Side-chain swaps in an antibody Fv modelled against a Paenibacillus protein

The target is a conserved domain protein from an unclassified Paenibacillus, possibly represented here by a single domain.

Target sequence: MRTEGSKAISASTEEANMVQSERPLMTLEETAEFLNLTEYQVKNIISSENALREQYGSEVGTLFPYIVVQHEIYVSKMGLISWLEDATRDRREY

Starting Fv, numbered sequentially along each chain: VH: QVQLVQSGAEVKKPGSSVKVSCKASGYTFTNFLIHWVRQAPGQGLEWIGWIRPGNGDTEYNEKFKGKATITADESTNTAYMELSSLRSEDTAVYYCARNLGSQPFAYWGQGTLVTVSS VL: DIQMTQSPSTLSASVGDRVTITCRSSQSLILLSGNNRLEWYQQKPGKAPKLLIYKASNLRSGVPARFSGSGSGTEFTLTISSLQPDDFATYYCFQDSTTPYTFGQGTKVEVK

Computed backbone of the complex, before any changes:
């Protein structure tokens, strides 16, 4: 993982409220579509960050915001927006 | 334990150059950006730029483009900043810094005083 | 570029006083998440700055609870609830929402 140098996303209060009013969780497929990535790429992000967190603990910034419900991955949309801000700031590479 | 240890103070004449080093330890050097920040005597702080040590990518504050050149050496875990065509207004303490997760500039080097005098 | 303006530039205070420093940015620092990309640093003479507060209101681990940050958008406040001898220093606000990242000009808190 690489940290910092990414441009942070800036938003108005109205834009933040709009994000909060949407569905809070996305399926893996919806997440991939939202990010313009494949499902495999999203899974690779998750596994790479889990390995780094295991090795470095709190030195790793905001992790990809997923949960697992009965073996299916779901991604927090609000968490994903926050993750994008940190990941782009950090110029993270997967 | 993360440490950033910088090279010692420098006294330089106008028109010359100086290369400040920042040796990193306690973490995998290529995994994190190194930032440079300066502070002129009695003045505030200014961000200069960053480097990604693994691939050499940089971003500079436009004010310092052409003045500062940031590099890194993976084999020695050391980042460098070279200042060219030194002038008296380049006199400052120069710091390297690293983030801790979402916490900007949580780690700092001890600073390197560069004095430019005629 | 985002200008960061602190007030006051210098503040005289006594141990036990409540100290308030303000920081204004020329553009909103709110990100799409609702987070503000605004930090506070403390610096003593001859030493590197020390991070106190990140994302406007989050206290860094190990920083005394008498420090707090508040505000959103373009106006932010650092508060020291009861000033201690160790708190006489210069304080800087900082934005890292957009490059070039910029600091406020500093607020020196000195003994009255």
């Amino acid at each position: 993982m690489r940290t910092e140098g990414s441009k942070a996303i800036s938003a108005s209060t109205e834009e933040a409220n709009m994000v909060q009013s949407e569905r809070p969780l996305m399926t893996l497929e919806e997440t991939a579509e939202f990010l313009n990535l494949t499902e495999y790429q999203v899974k690779n992000i998750i596994s790479s960050e889990n390995a780094l967190r295991e090795q470095y603990g709190s030195e790793v910034g905001t992790l990809f915001p997923y949960i697992v419900v009965q073996h299916e991955i779901y991604v927090s949309k609000m968490g994903l927006i926050s993750w994008l801000e940190d990941a782009t700031r950090d110029r993270r590479e997967y | 334990q993360v440490q950033l240890v910088q090279s010692g103070a420098e006294v330089k004449k106008p028109g010359s150059s100086v290369k400040v080093s920042c040796k990193a330890s306690g973490y995998t050097f290529t995994n994190f950006l190194i930032h440079w920040v300066r502070q002129a005597p009695g003045q505030g702080l200014e961000w200069i730029g960053w480097i990604r040590p693994g691939n050499g990518d940089t971003e500079y504050n436009e004010k310092f483009k052409g003045k500062a050149t940031i590099t890194a050496d993976e084999s020695t875990n050391t980042a460098y900043m070279e200042l060219s065509s030194l002038r008296s207004e380049d006199t400052a303490v120069y710091y390297c810094a690293r983030n801790l997760g979402s916490q900007p500039f949580a780690y700092w080097g001890q600073g390197t005083l560069v004095t430019v005098s005629s | 570029d985002i200008q960061m303006t602190q007030s006051p530039s210098t503040l005289s205070a006594s141990v036990g006083d409540r100290v308030t420093i303000t920081c204004r940015s020329s553009q909103s620092l709110i990100l799409l998440s609702g987070n503000n990309r605004l930090e506070w640093y403390q610096q003593k003479p001859g030493k590197a700055p020390k991070l106190l507060i990140y994302k406007a209101s989050n206290l860094r681990s190990g920083v005394p609870a008498r420090f707090s940050g508040s505000g959103s958008g373009t106006e932010f406040t650092l508060t020291i609830s009861s000033l201690q001898p160790d708190d006489f220093a210069t304080y800087y606000c900082f934005q890292d929402s957009t490059t070039p990242y910029t600091f406020g000009q500093g607020t020196k808190v000195e003994v009255k």

All structures and outcomes below come from computed predictions, and no affinity has been measured.

1. The first design makes the light-chain swap S33R in CDR-L1, with which affinity for the target will probably decrease. In the starting Fv, S33 rests against target S82 and hydrogen-bonds to target E85 through both backbone and side chain. With arginine, the complex cannot be placed reliably. A positive charge might seem a natural partner for E85, but the site may need a short hydroxyl side chain that fits close against the helix. The starting Fv remains the current lead.

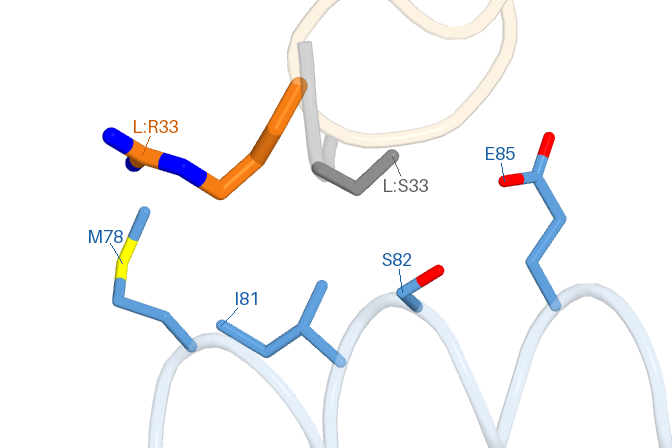
Light-chain S33R is shown near target M78, I81, S82 and E85, with the old side chain gray, the new one orange and target residues blue. Here and below, any dashes link polar atoms that lie close in one sampled model; the text goes by what most predictions agree on, which may be fewer bonds.

2. Heavy-chain D57E, in CDR-H2, presumably leaves the binder on par with the current lead. The swap lengthens the side chain while preserving its charge, and neither acid makes a lasting contact with the target. The pose shifts, and the backbone of heavy-chain T28 gains a hydrogen bond to target Y56, but this brings no clear predicted benefit. The swap is not kept.

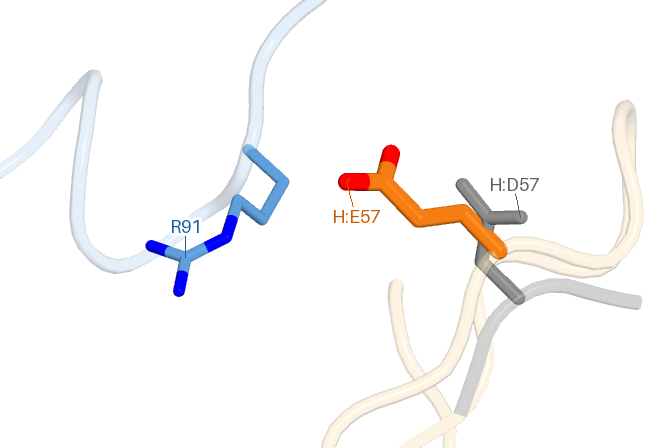
Heavy-chain D57E is shown with target R91.

3. When light-chain S33V is modelled, the complex is destabilized. As with arginine, no dependable pose emerges to replace the one in which serine meets target S82 and E85. Valine is small, but it is branched and cannot form a side-chain hydrogen bond. Its result suggests that modest size alone is insufficient and that the hydroxyl matters. The lead keeps S33.

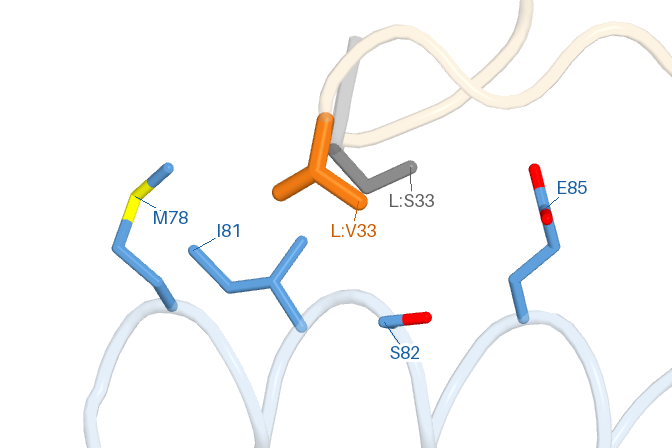
Light-chain S33V is shown with target M78, I81, S82 and E85.

4. With heavy-chain G101R, in CDR-H3, affinity will probably increase. The glycine only grazes target S58 and G61, whereas arginine forms a salt bridge with target E49 and lies against target V60 and R92. Its long aliphatic stem and charged tip appear to exploit a surface that glycine cannot reach, outweighing any repulsion from the nearby positive charge of R92. This design becomes the current lead.

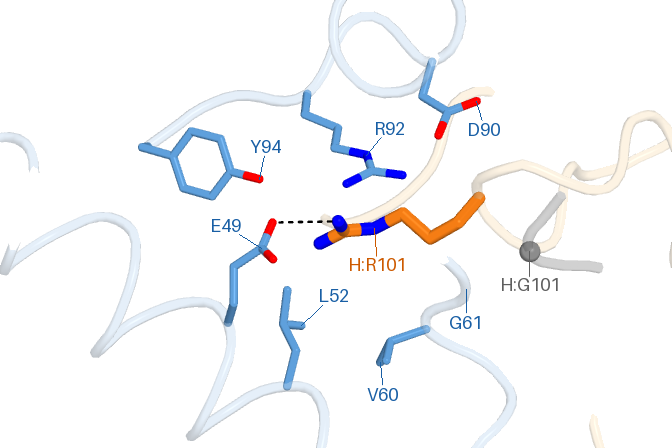
Heavy-chain G101R is shown with target residues including E49, V60, G61 and R92.

5. Heavy-chain N99E, also in CDR-H3, presumably makes the binder far superior to the current lead. Asparagine makes only marginal contact with target D90, while glutamate forms a salt bridge with the adjacent target R89. Elsewhere, heavy-chain R52 comes to rest against target E93, and light-chain N35 gives up a hydrogen bond to target S82. The new acid lies near the like charge of D90, but pairing with R89 seems to more than repay that cost. The lead now carries both G101R and N99E.

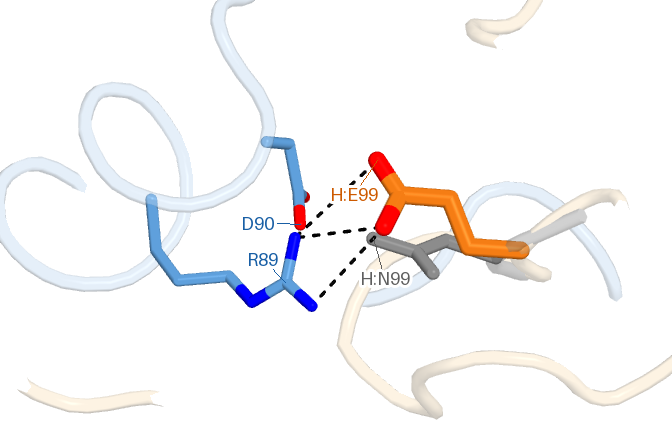
Heavy-chain N99E is shown with target R89 and D90.

6. When light-chain S97Y is modelled in CDR-L3, the stability of the complex is essentially unaffected. Neither serine nor the much larger tyrosine engages the target consistently. Target E59 gains a backbone-to-backbone hydrogen bond with heavy-chain R101 and packing from heavy-chain Y107, without changing the outcome. An aromatic ring probably offers little where there is no target surface for it to cover, and the lead is unchanged.

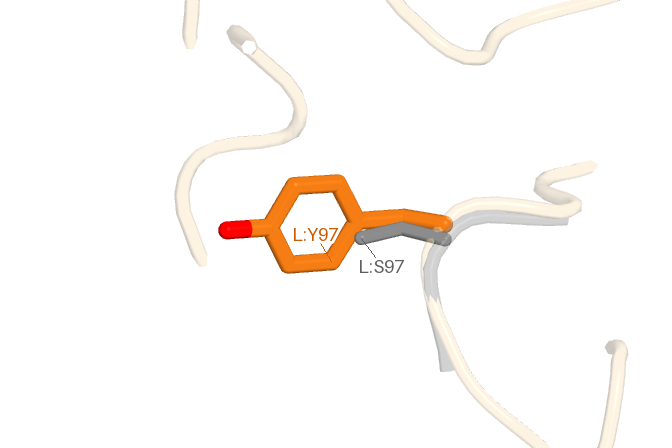
Light-chain S97Y is shown, with no target residue near enough to be drawn.

7. With light-chain L32I, in CDR-L1, affinity will probably stay where it is. In the lead, L32 contributes a backbone hydrogen bond to target E85. Isoleucine preserves this bond and adds packing against target I81. A main-chain interaction can survive an exchange between similar hydrophobic residues, which may explain the tolerance, and the added packing yields no evident advantage. Leucine is retained.

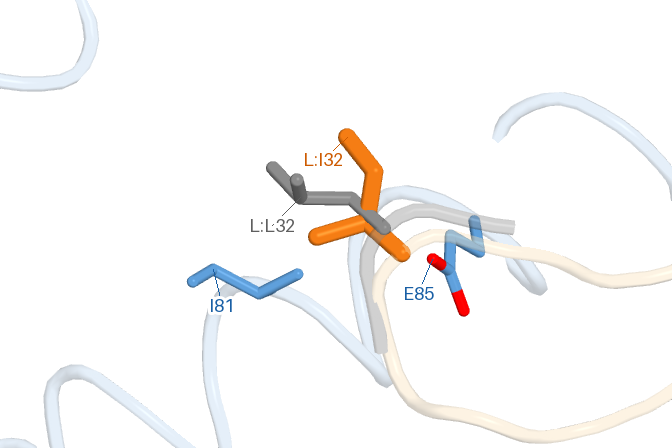
Light-chain L32I is shown with target I81 and E85.

8. Heavy-chain D57E, now made alongside R101 and E99, presumably gives a binder comparable to the current lead. Once again, neither aspartate nor glutamate holds a contact with the target. The agreement between the two backgrounds suggests that the length of this CDR-H2 acid is unimportant, and D57 stays.

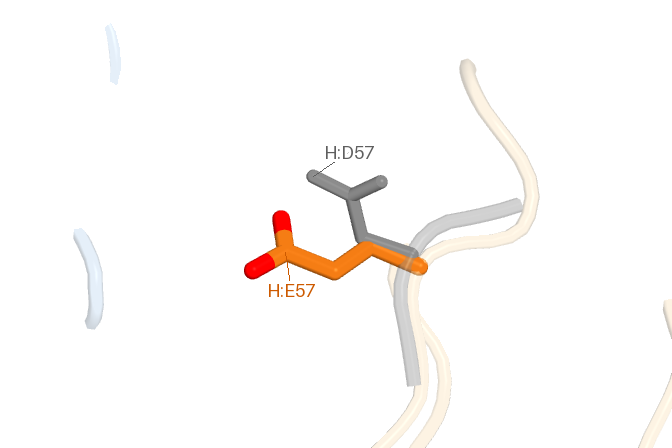
Heavy-chain D57E is shown, with no target residue within drawing range.

9. Modelling heavy-chain R52K, in CDR-H2, yields a less stable complex. Arginine hydrogen-bonds to the backbone of target R91, packs against R91 and E93 in the same loop, and forms a salt bridge with E93. Lysine retains only the packing on R91. New contacts between heavy-chain L33 and target D90, and between light-chain N35 and target S82, do not compensate, and heavy-chain N31 loses its packing on target Y56. Since the charge is conserved, the broad guanidinium group, which donates hydrogen bonds in several directions, is probably what this site needs. The lead keeps R52.

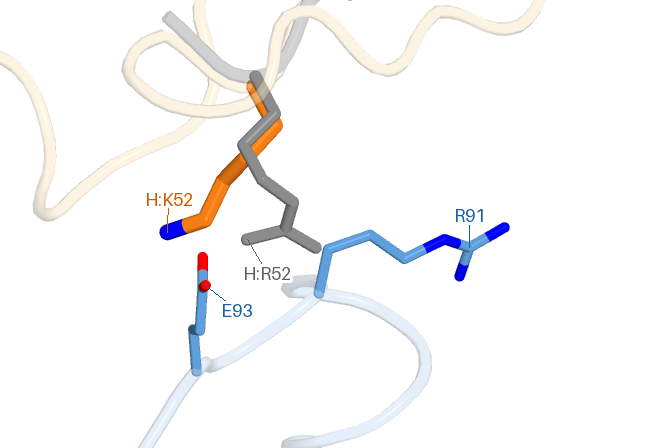
Heavy-chain R52K is shown with target R91 and E93, with the old binder superimposed on the new pose.

10. With heavy-chain P104E, in CDR-H3, affinity will probably fall. Proline lies at the fringe of target R89, yet the glutamate finds no stable partner there. Moreover, heavy-chain E99 loses its salt bridge to R89, and heavy-chain L33 and R52 no longer pack against target R91. Some packing is gained, by heavy-chain Y107 on target E59 and by light-chain L31 and L32 on target R89 and E85, respectively. Proline may hold the loop in a shape that presents E99, or a further acid may disturb the local charge balance. The swap is discarded.

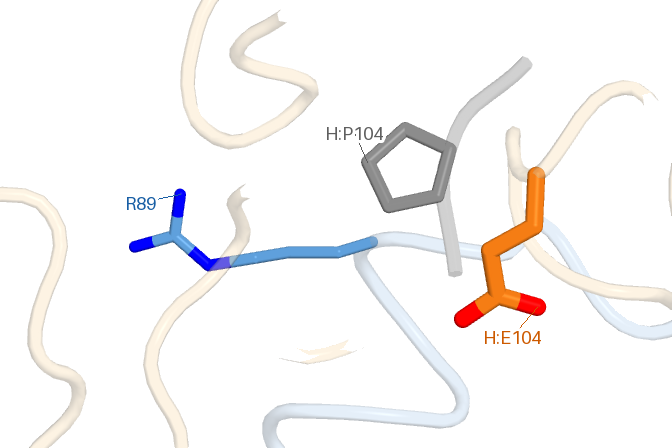
Heavy-chain P104E is shown with target R89.

11. Heavy-chain E99R presumably makes the binder far inferior to the current lead. The charge reversal removes the salt bridge with target R89, and the arginine makes no persistent contact, even with the acidic target D90 nearby. Heavy-chain R52 loses its hold on target E93 while gaining a hydrogen bond to the D90 backbone, and heavy-chain L33 slips off target R91. Heavy-chain N55 now hydrogen-bonds to E93, but heavy-chain D57 brings a like charge close to it. The results for asparagine, glutamate and arginine together suggest that R89 dictates the preferred charge here. E99 stays in the lead.

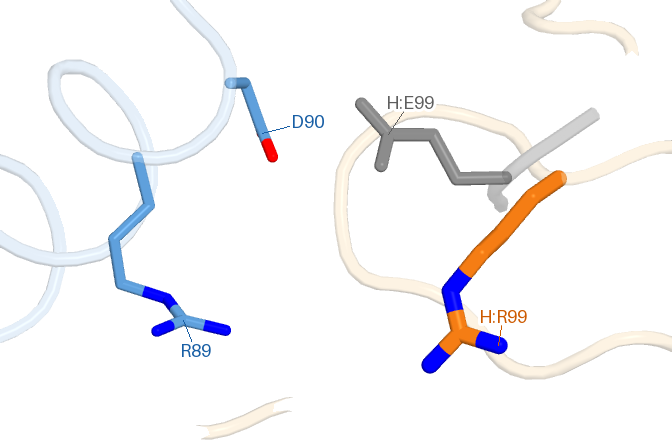
Heavy-chain E99R is shown with target R89 and D90.

12. When the heavy-chain reversion R101G is modelled, the complex is destabilized. The salt bridge to target E49 disappears, as does the packing against target V60, D90 and R92, leaving glycine with a main-chain hydrogen bond to the backbone of target E59. Heavy-chain R52 also loses its packing on target R91, and the heavy-chain S102 backbone loses its bond to D90. Relief of the like-charge approaches to R92 and D90, and a new bond from heavy-chain N55 to target E93, are insufficient. R101 thus appears useful with or without E99, and it is retained.

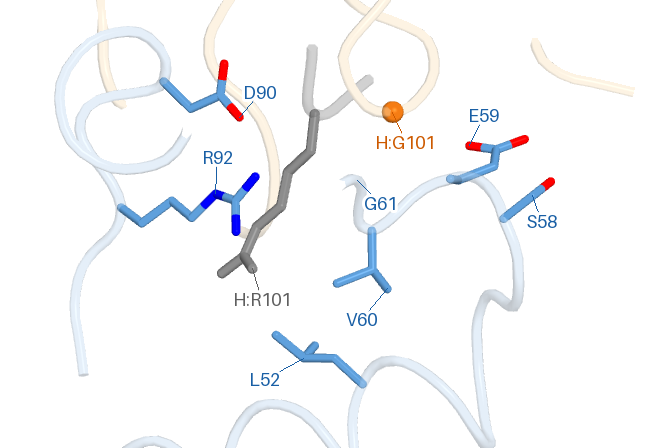
Heavy-chain R101G is shown with target residues including E59, V60, D90 and R92.

13. With light-chain S33H, affinity will probably decline. Histidine keeps the backbone hydrogen bond to target E85 but loses the side-chain one, and it packs against target I81 in place of S82. Heavy-chain S102 loses its bond to target D86, and light-chain R37 loses its bond to the E85 backbone. Gains elsewhere, including a salt bridge between light-chain R37 and target D90, do not offset this. Arginine, valine and histidine are all larger than serine and all lack its hydroxyl, so either feature could explain why serine is preferred. The lead is unchanged.

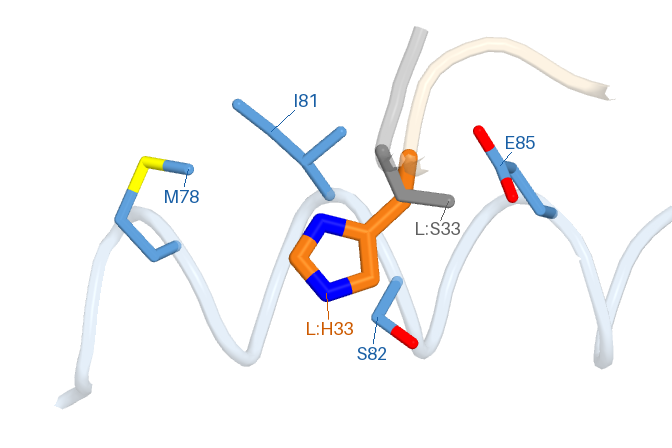
Light-chain S33H is shown with target M78, I81, S82 and E85.

14. Heavy-chain S102K, in CDR-H3, presumably leaves the binder much weaker than the current lead. Serine hydrogen-bonds to target T62 and D86, and its backbone bonds to target D90, so it links a target loop with a helix. With lysine, no trustworthy arrangement of the complex is obtained. The neighbouring acids might be expected to welcome a positive charge, but the space probably suits only a short polar side chain. S102 is kept.

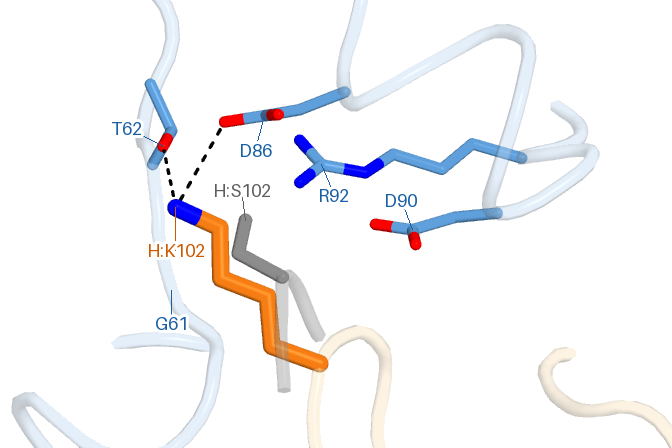
Heavy-chain S102K is shown with target G61, T62, D86, D90 and R92.

15. When heavy-chain F32H is modelled in CDR-H1, the complex loses stability. Phenylalanine packs against target Y56 in the lead, whereas histidine makes no sustained contact. Heavy-chain T28 also loses its hydrogen bonds to target Q55 and Y56, although heavy-chain R101 gains packing on target L52. The larger, less polar ring probably seats Y56 against the loop and thereby supports the surrounding bonds. The lead retains F32.

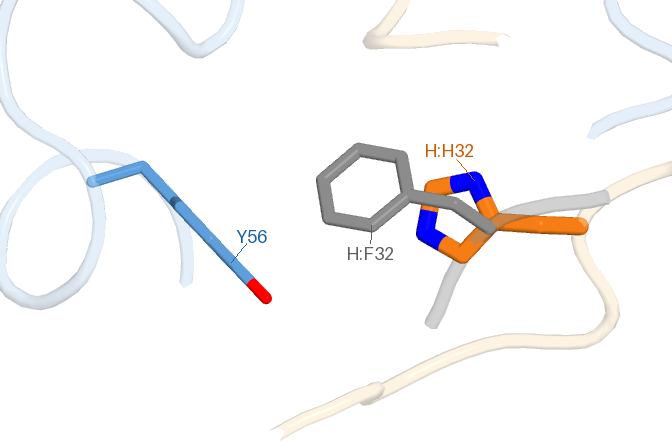
Heavy-chain F32H is shown with target Y56.

16. With light-chain N35P, in CDR-L1, affinity will probably be reduced. Both residues merely brush target S82 and E85, so their own contacts do not explain the result. Light-chain R37 loses its hydrogen bond to the E85 backbone, while light-chain L32 gains packing on E85 and the light-chain D96 backbone gains a bond to target R89. Proline restricts the main chain and lacks an amide hydrogen, so it may distort the loop. The swap is not adopted.

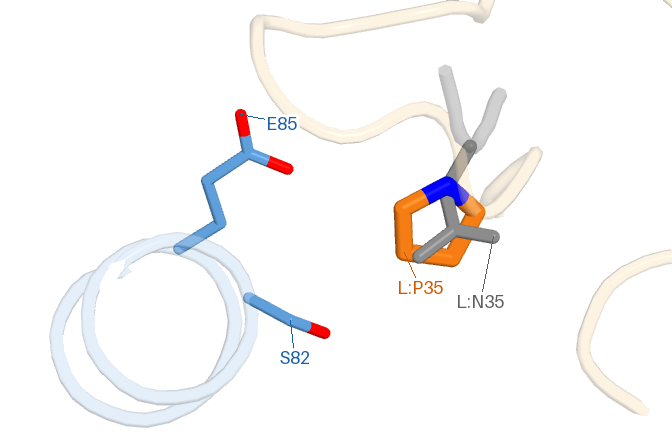
Light-chain N35P is shown with target S82 and E85.

The best design overall is that of paragraph 5, which carries heavy-chain G101R and N99E. It is predicted to bind far better than the starting Fv, with moderate confidence in the modelled interface.

Final Fv: VH: QVQLVQSGAEVKKPGSSVKVSCKASGYTFTNFLIHWVRQAPGQGLEWIGWIRPGNGDTEYNEKFKGKATITADESTNTAYMELSSLRSEDTAVYYCARELRSQPFAYWGQGTLVTVSS VL: DIQMTQSPSTLSASVGDRVTITCRSSQSLILLSGNNRLEWYQQKPGKAPKLLIYKASNLRSGVPARFSGSGSGTEFTLTISSLQPDDFATYYCFQDSTTPYTFGQGTKVEVK

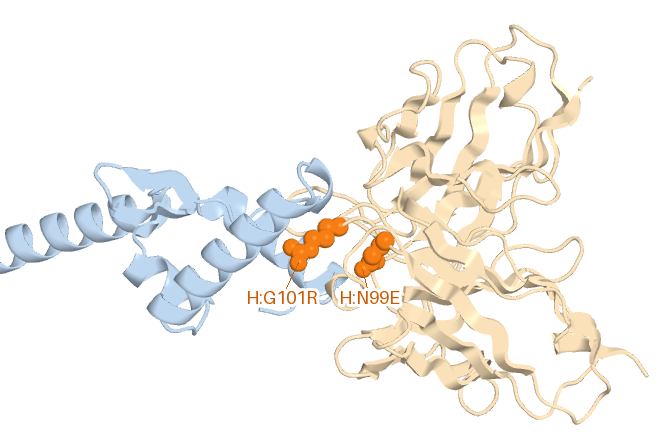
The whole final complex is shown with the target pale blue, the binder pale orange and the side chains that differ from the start as orange spheres.

The predictions favor a binder that matches the mixed charges of the target from E85 to E93 residue by residue. They favor glutamate at heavy-chain 99 for target R89, arginine at heavy-chain 101 for target E49 and the surface around V60, and arginine over lysine at heavy-chain 52 for target R91 and E93. Serine is preferred at light-chain 33, facing target E85, and at heavy-chain 102, between target T62 and D86, while phenylalanine at heavy-chain 32 suits target Y56. The modelled interface also includes salt bridges from light-chain R37 and K55 to target D86, from light-chain D96 to target R89, and from heavy-chain E59 to target R91, although these positions are not varied here.

The predictions disfavor enlarging either of those serines, placing a positive charge at heavy-chain 99, or exchanging the ring at heavy-chain 32 for histidine. They also favor leaving heavy-chain P104 and light-chain N35 alone, probably for the sake of loop shape. The swaps examined at heavy-chain 57 and light-chain 32 and 97 are tolerated but offer no predicted gain.